# Tuning an antibody Fv against a CdiA-CT RNase domain

The target is a bacterial CdiA-CT RNase A domain-containing protein.

Target sequence: MLTRSATYPDRETAQWATQAVVSQNEQLVHRWLTRADRERLTIEAHWPSRAEPVGQVLPQATMLAGHPPVDVRAARVVLKRAPDSALGFTVHATFPILP

Starting Fv, numbered sequentially along each chain: VH: EVQLVESGGGLVQPGGSLRLSCAASGFDVYYDDIHWVRQAPGKGLEWVAYISLLFDSTSYADSVKGRFTISADTSKNTAYLQMNSLRAEDTAVYYCAREDNVASAYDPNPDLHSRFYWGQGTLVTVSS VL: DIQMTQSPSSLSASVGDRVTITCRASQSIYNDLAWYQQKPGKAPKLLIYSASTLESGVPSRFSGSRSGTDFTLTISSLQPEDFATYYCQQYNTYRLTFGQGTKVEIK

Here is the predicted structure of the unmutated complex.
């Protein structure tokens, strides 16, 4: 799916989704942190039963047809190693996705 | 469905130039990494170049560094390989490949991994 | 660069045979190894990633394993459609490297 935009509705939702992706993948994050290689980790999580969407995605086909963005209940987070930080990583990117 | 379609291959003389295209569908080239990998006739696979738009990063095999340039255009969802100063040893089928490095606790075997999706390739023949 | 030493370069086998192909990495790559099948005129087809995880739709007769930097692809009972060239690939670094390939031929 070609995606032309992906937006969270507000900072609170972005923080929730980002923290949820990291926490739900905690064992993967820990495993990544114990390695000495791979500067980046990309993880995702899905919440199909969540009452409210976490954001909106605009696929190219939807845009070209003149339709509004699609509500989504999933997010992806890209982490980058930051050995001098308390967590050992920083959030490089976070965005809602069509699962 | 993830699909990659290479185009732009053909016959070119040594010293010539050619631009390959990798038209992607089913994913966004901005978020996923794209590689070019080539295979000379009767030979194995050789990595050529890599681009990550998200990290503003490119890299090249030593054999092509300074001659080849990888790029991408998000508006067309297409990656490119500009090949200059072509040599006979550049003769190969050129594949583009999407690297899906997304990990999830929901994967059947949740671990750090990458899965590569390949196009069908485009033939470049460099002949004097 | 990480060198992938694949063996054997070719083998002959009969339908029903157990086939084993090995790759050795020149340094630790953890489980960042994939196995591919390639038939003439076709792109490589992913069989296994993460050293041992079977790609969706790949028959269970294919399996992969790791011991340190040694990686093994096993076909438990060779089928007619399995005659092809097999490659290992490391993806521990963005500078991907491949084994030289193993051609599996009908005996």
């Amino acid at each position: 799916m070609l995606t032309r935009s992906a937006t969270y509705p507000d900072r609170e939702t972005a923080q929730w989704a980002t923290q949820a992706v990291v926490s739900q993948n905690e064992q993967l994050v820990h495993r990544w942190l114990t390695r000495a290689d791979r500067e980046r980790l990309t993880i995702e999580a899905h919440w199909p039963s969540r009452a409210e969407p976490v954001g909106q995605v605009l696929p190219q086909a939807t845009m070209l047809a003149g339709h509004p963005p699609v509500d989504v209940r999933a997010a992806r987070v890209v982490l980058k190693r930051a050995p001098d930080s308390a967590l050992g990583f920083t959030v490089h990117a976070t965005f809602p996705i069509l699962p | 469905e993830v699909q990659l379609v290479e185009s732009g291959g053909g016959l070119v003389q040594p010293g010539g130039s050619l631009r390959l295209s990798c038209a992607a569908s089913g994913f966004d080239v901005y978020y996923d990494d794209i590689h070019w990998v080539r295979q000379a006739p009767g030979k194995g696979l050789e990595w050529v170049a890599y681009i990550s738009l998200l990290f503003d990063s490119t890299s090249y095999a030593d054999s092509v560094k300074g001659r080849f340039t990888i790029s991408a255009d998000t508006s067309k969802n297409t990656a490119y390989l500009q090949m200059n100063s072509l040599r006979a040893e550049d003769t190969a089928v050129y594949y583009c490949a999407r690297e899906d490095n997304v990990a999830s606790a929901y994967d059947p075997n949740p671990d750090l991994h990458s899965r590569f999706y390949w196009g069908q390739g485009t033939l470049v023949t460099v002949s004097s | 660069d990480i060198q992938m030493t694949q063996s054997p370069s070719s083998l002959s086998a009969s339908v029903g045979d157990r086939v084993t192909i090995t790759c050795r990495a020149s340094q630790s790559i953890y489980n960042d190894l994939a196995w591919y099948q390639q038939k003439p005129g076709k792109a490589p087809k992913l069989l296994i990633y993460s050293a041992s995880t079977l790609e969706s739709g790949v028959p269970s007769r294919f399996s992969g394993s790791r011991s340190g930097t040694d990686f093994t692809l096993t076909i438990s009972s060779l089928q007619p459609e399995d005659f092809a060239t097999y490659y290992c690939q490391q993806y521990n670094t963005y500078r991907l490297t491949f084994g030289q390939g193993t051609k599996v031929e009908i005996k």

All structures and binding effects described here are computed predictions, not measurements.

## Heavy and light loops around the target's R38 and R40

Round 1. What happens with heavy Y to W at position 31 plus heavy Y to K at position 106?

Result: A large predicted loss. Heavy W31 still rests against target F95, while position 106 trades a faint contact with target Q24 for one with H46. These contacts do not explain the drop.

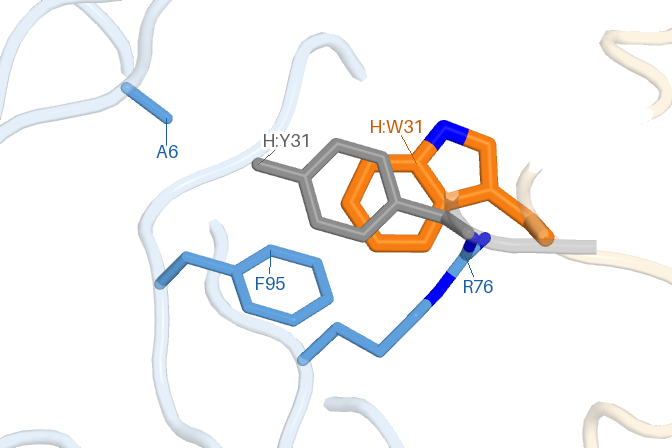
Heavy Y to W at position 31, with the old side chain gray, the new one orange and target A6, R76 and F95 blue. The close-ups each come from a single predicted structure, whose polar contacts are dashed; the text counts only contacts that most of the models share.

Round 2. How does heavy F to H at position 55 fare?

Result: Computed binding is about the same, and the working design stays. The smaller ring keeps its packing against target R40 but leaves V78 and H92, suggesting some tolerance here.

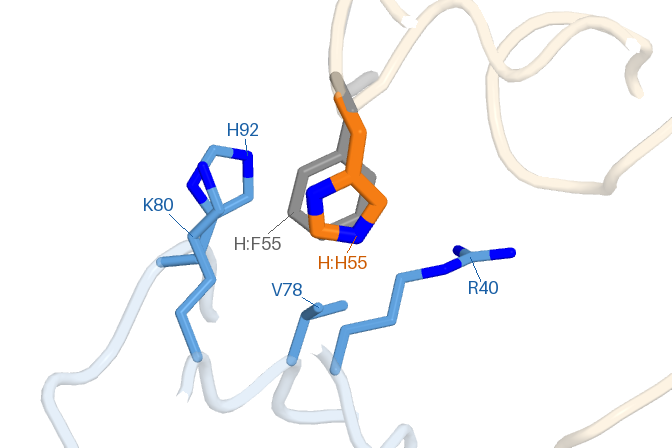
Heavy F to H at position 55, with target R40, V78, K80 and H92.

Round 3. What about light Y to H at position 91?

Result: Little predicted change, so light Y91 stays. Its backbone hydrogen bond to target R38 disappears in the variant, apparently at little cost.

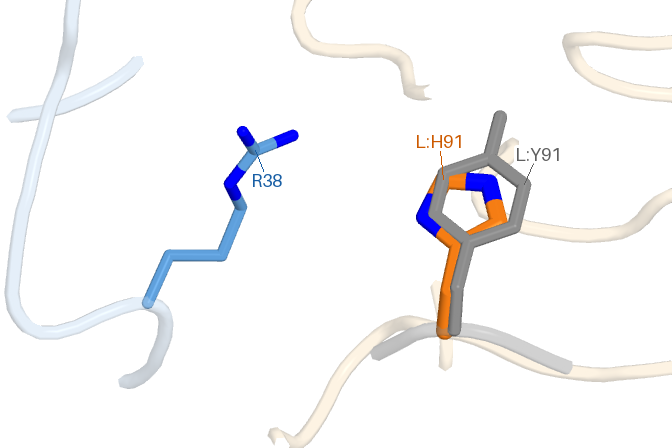
Light Y to H at position 91, with target R38.

Round 4. What follows from heavy S to Q at position 52 with light N to D at position 31?

Result: The pair is predicted to bind better and enters the working design. Heavy 52 only grazes target R40 before and after, and light 31 has no stable partner. Elsewhere, heavy L112 gains packing against target R31, light Y94 meets target R38, and light Y30 bonds to the target's A36 backbone, while bonds to target M1 and R31 go. The benefit may be indirect, and neither mutation can claim it alone.

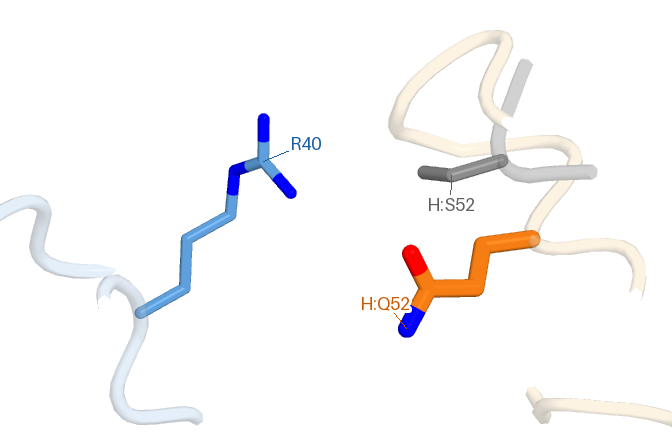
Heavy S to Q at position 52, with target R40.

## Backbone contacts and their neighbors

Round 5. How do heavy Y to Q at position 31 and heavy S to P at position 104 perform together?

Result: Computed binding goes down sharply. Heavy Q31 keeps contact with target F95 and adds a hydrogen bond to R76. However, heavy positions 103 and 104 lose their bonds to the target's E44 backbone, and heavy A105 loses its bond to target N25. Proline, rigid and lacking serine's hydroxyl, may distort this stretch of CDR-H3.

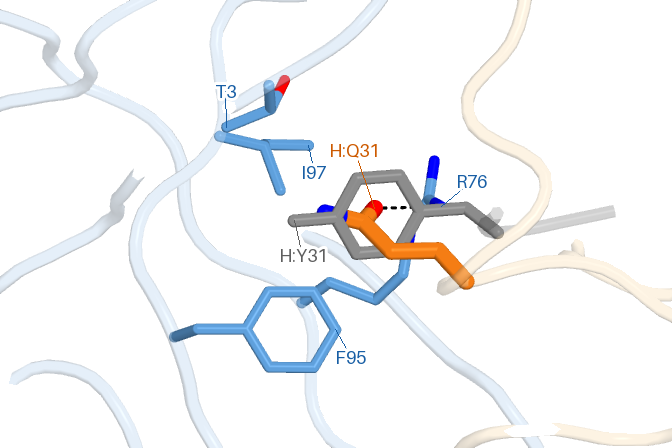
Heavy Y to Q at position 31, with target T3, R76, F95 and I97.

Round 6. What if the light chain takes Y to L at position 91 and T to P at position 93?

Result: The variant is predicted to bind far worse. Both original residues hydrogen-bond to target R38 through their backbones. The pair may reshape CDR-L3, but no reliable pose emerges to show this.

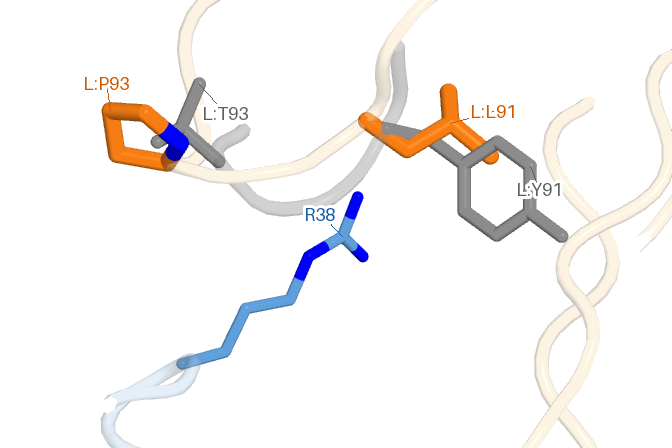
Light Y to L at position 91 and T to P at position 93, overlaid on the earlier pose with target R38.

Round 7. Where do heavy D to H at position 28 and heavy Q to W at position 52 lead?

Result: To a large predicted loss. Heavy 28 gives up its bond to the target's T3 backbone, and heavy W52 finds no lasting partner. The pose shifts, and despite new contacts elsewhere, heavy F55 leaves target R40, V78 and H92. Either mutation could be responsible.

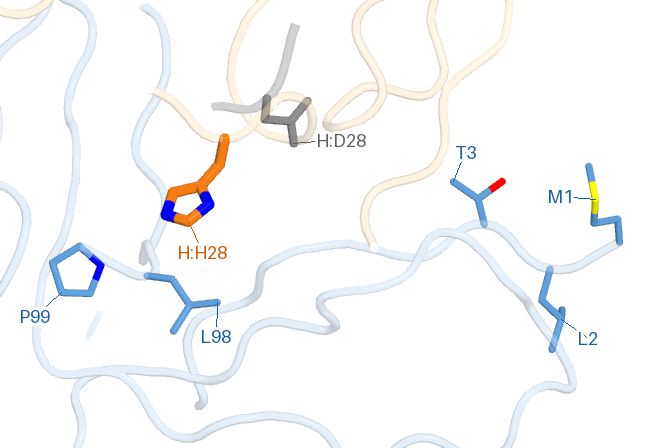
Heavy D to H at position 28, with target M1, L2, T3, L98 and P99.

Round 8. What comes of heavy L to V at position 112 plus light N to R at position 92?

Result: The pair strongly underperforms in silico. Light R92 gains a salt bridge to target D37 and a bond to the R35 backbone. But where heavy L112 lies against target L28, R31, W32 and R35, the shorter valine reaches only W32. That lost packing may outweigh the polar gains.

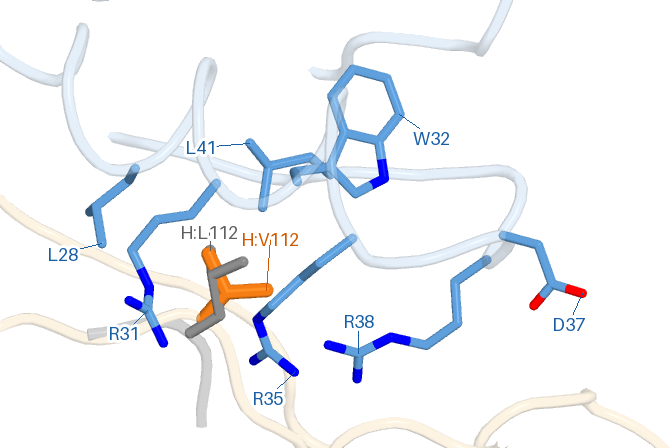
Heavy L to V at position 112, with target L28, R31, W32 and R35.

Round 9. What about heavy V to Q at position 102 with heavy S to H at position 104?

Result: Computed binding falls steeply. In the working design, heavy V102 nestles against target T42, E44 and R76, and heavy S104 bonds to the target's E44 backbone. Larger side chains may not fit, though the variant's placement is too uncertain to tell.

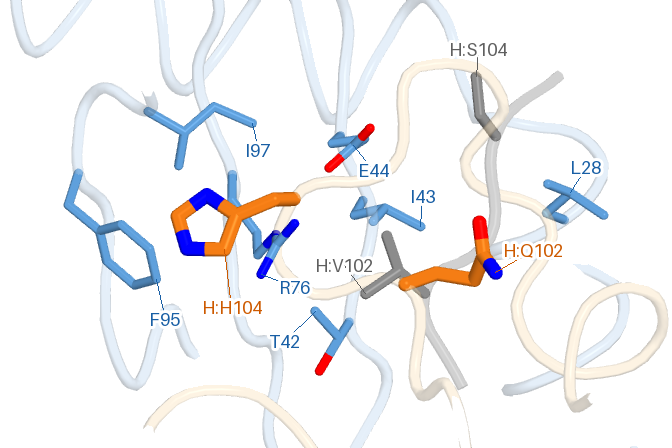
Heavy V to Q at position 102 and S to H at position 104, overlaid on the earlier pose with target T42, E44 and R76.

Round 10. What does light T to F at position 93 do?

Result: It is predicted to bind worse. The backbone bond from this position to target R38 goes, and R38 also loses contact with heavy E99, light Y91 and light Y94. The bulky ring probably unsettles the whole network around that arginine.

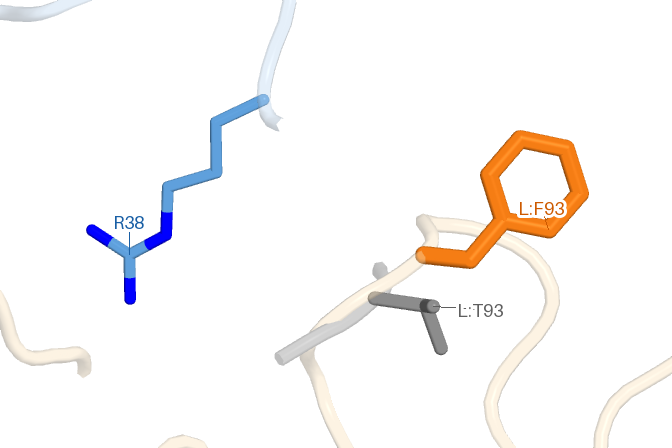
Light T to F at position 93, with target R38.

## Heavy loops on the target's strands

Round 11. How do heavy N to D at position 101 and heavy Y to H at position 106 fare?

Result: A predicted gain, and both join the working design. Whereas heavy N101 only brushes the target, D101 forms a salt bridge with target R40 and a hydrogen bond to T42. Heavy D33 now pairs with that arginine too, while heavy H106 remains peripheral. Charge matching is a plausible cause, although neither mutation is tested alone.

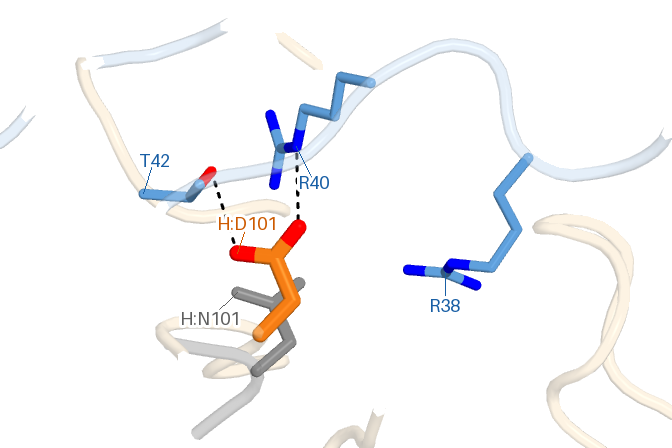
Heavy N to D at position 101, with target R38, R40 and T42.

Round 12. What happens with heavy D to L at position 33 and heavy F to Y at position 55?

Result: Computed binding goes far down, and no trustworthy pose is found. Leucine cannot keep the salt bridge to target R40. Tyrosine's hydroxyl might also crowd the site where heavy F55 meets target E39, R40, V78, K80 and H92.

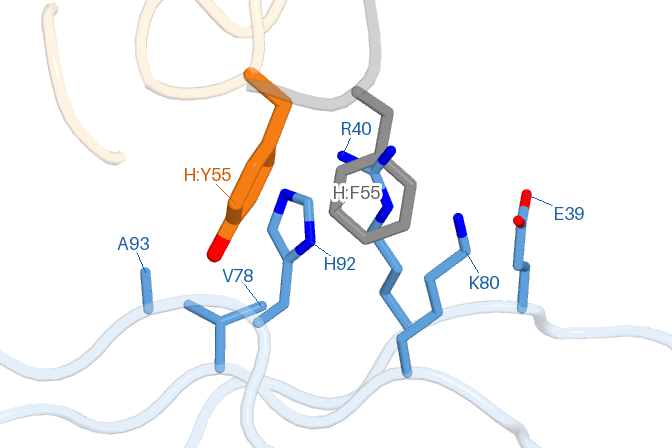
Heavy F to Y at position 55, with target E39, R40, V78, K80 and H92.

Round 13. What is the effect of heavy A to V at position 103?

Result: It outperforms the working design in silico and is kept. Valine preserves the backbone-to-backbone bonds with target T42 and E44 and adds packing against L28. Its branched side chain suits a strand-like backbone and likely covers nonpolar surface that alanine cannot reach.

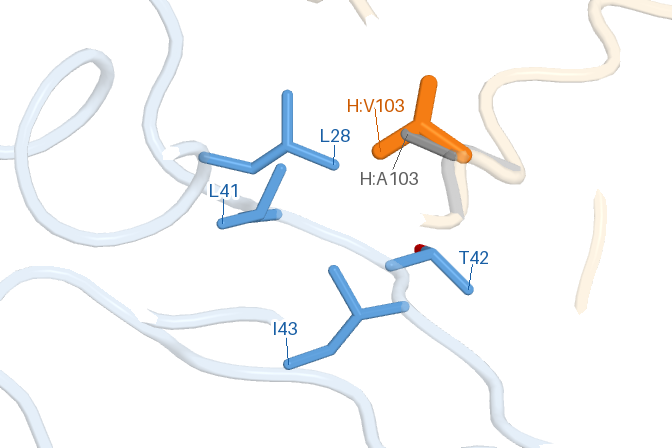
Heavy A to V at position 103, with target L28, L41, T42 and I43.

## CDR-H3 beside the target's helix

Round 14. What if the heavy chain takes L to D at position 112 and S to T at position 114?

Result: The predicted loss is large. Heavy 112 leaves the target's L28, R31, W32 and R35 patch, heavy 114 loses its hydrogen bond to target R38, and the salt bridge from heavy D111 to target R31 breaks. A short, charged side chain seems a poor substitute for leucine here.

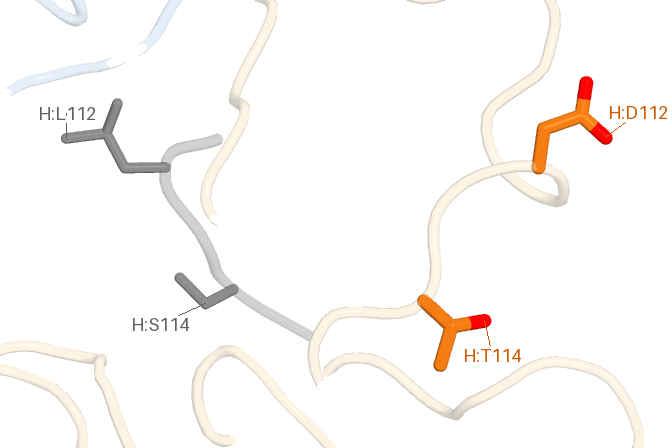
Heavy L to D at position 112 and S to T at position 114, with the old binder overlaid on the new pose and no target residue near enough to draw.

Round 15. How does heavy L to Q at position 112 perform?

Result: Computed binding goes down. Glutamine makes no lasting target contact, and heavy D101 loses its bond to target T42. This lone mutation suggests that leucine's nonpolar bulk matters, consistent with the valine and aspartate variants.

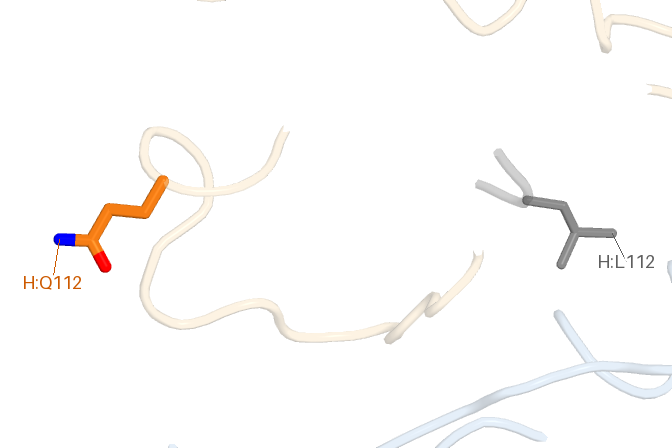
Heavy L to Q at position 112, with the old binder overlaid on the new pose and no target residue within drawing range.

Round 16. What about heavy D to N at position 111?

Result: Predicted binding holds roughly level, and heavy D111 stays. A hydrogen bond replaces the salt bridge to target R31, so a neutral polar partner appears sufficient.

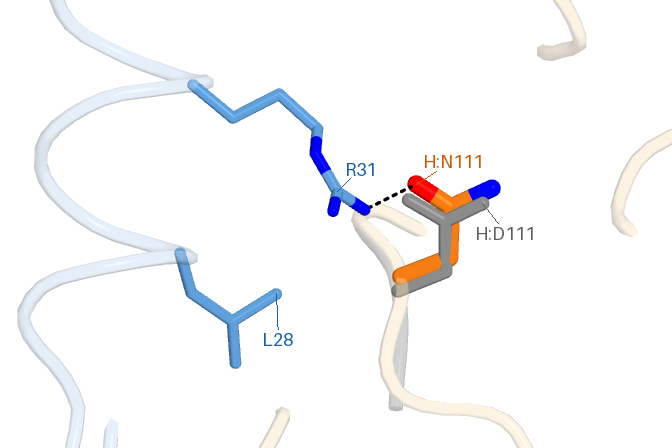
Heavy D to N at position 111, with target L28 and R31.

Round 17. What follows from heavy F to S at position 55 plus heavy P to R at position 110?

Result: The pair underperforms in silico. Serine only skims target R40, K80 and H92, and heavy L54 loses its packing against target H92. Heavy 110 is marginal with either residue, so the missing ring is the likelier cause.

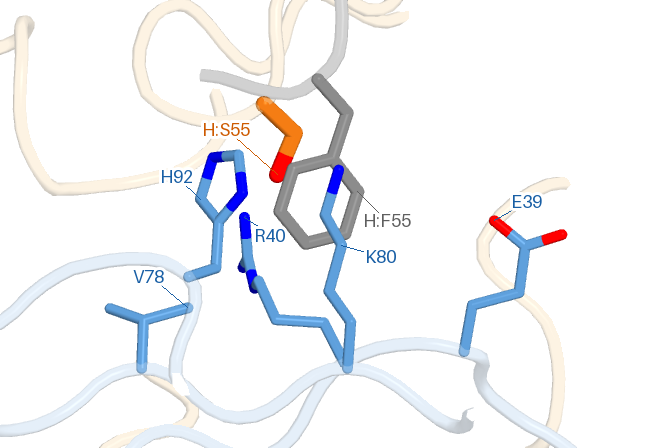
Heavy F to S at position 55, with target E39, R40, V78, K80 and H92.

## The whole interface

The best design comes from round 13 and is predicted to bind far better than the start. Its new residues are heavy Q52, D101, V103 and H106, and light D31.

Final Fv: VH: EVQLVESGGGLVQPGGSLRLSCAASGFDVYYDDIHWVRQAPGKGLEWVAYIQLLFDSTSYADSVKGRFTISADTSKNTAYLQMNSLRAEDTAVYYCAREDDVVSAHDPNPDLHSRFYWGQGTLVTVSS VL: DIQMTQSPSSLSASVGDRVTITCRASQSIYDDLAWYQQKPGKAPKLLIYSASTLESGVPSRFSGSRSGTDFTLTISSLQPEDFATYYCQQYNTYRLTFGQGTKVEIK

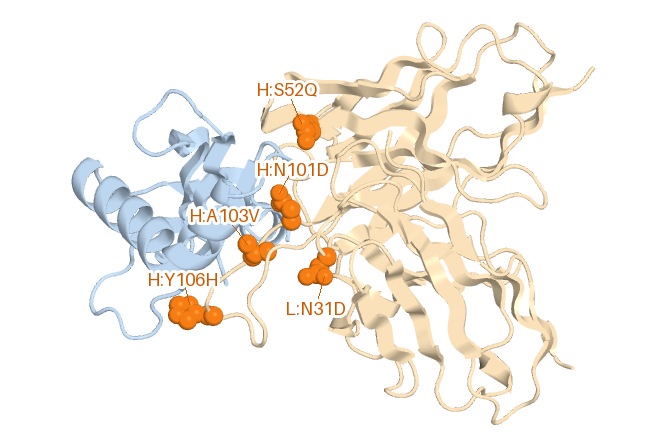
The final complex, with the target pale blue, the binder pale orange and the mutated side chains as orange spheres.

The predictions favor a CDR-H3 whose backbone pairs with target T42 and E44, with compact heavy V102 and S104 flanking a valine at 103 that reaches target L28. They favor acidic residues at heavy 33, 99 and 101 facing target R38 and R40, leucine at heavy 112 against the helix, and a ring such as F or H at heavy 55. Heavy 111 can be D or N.

They argue against a polar residue at heavy 112 and phenylalanine at light 93. With less certainty, because those mutations come in pairs, they also discourage shortening heavy 112, enlarging heavy 102 or 104, replacing heavy Y31, and placing proline at heavy 104 or light 93.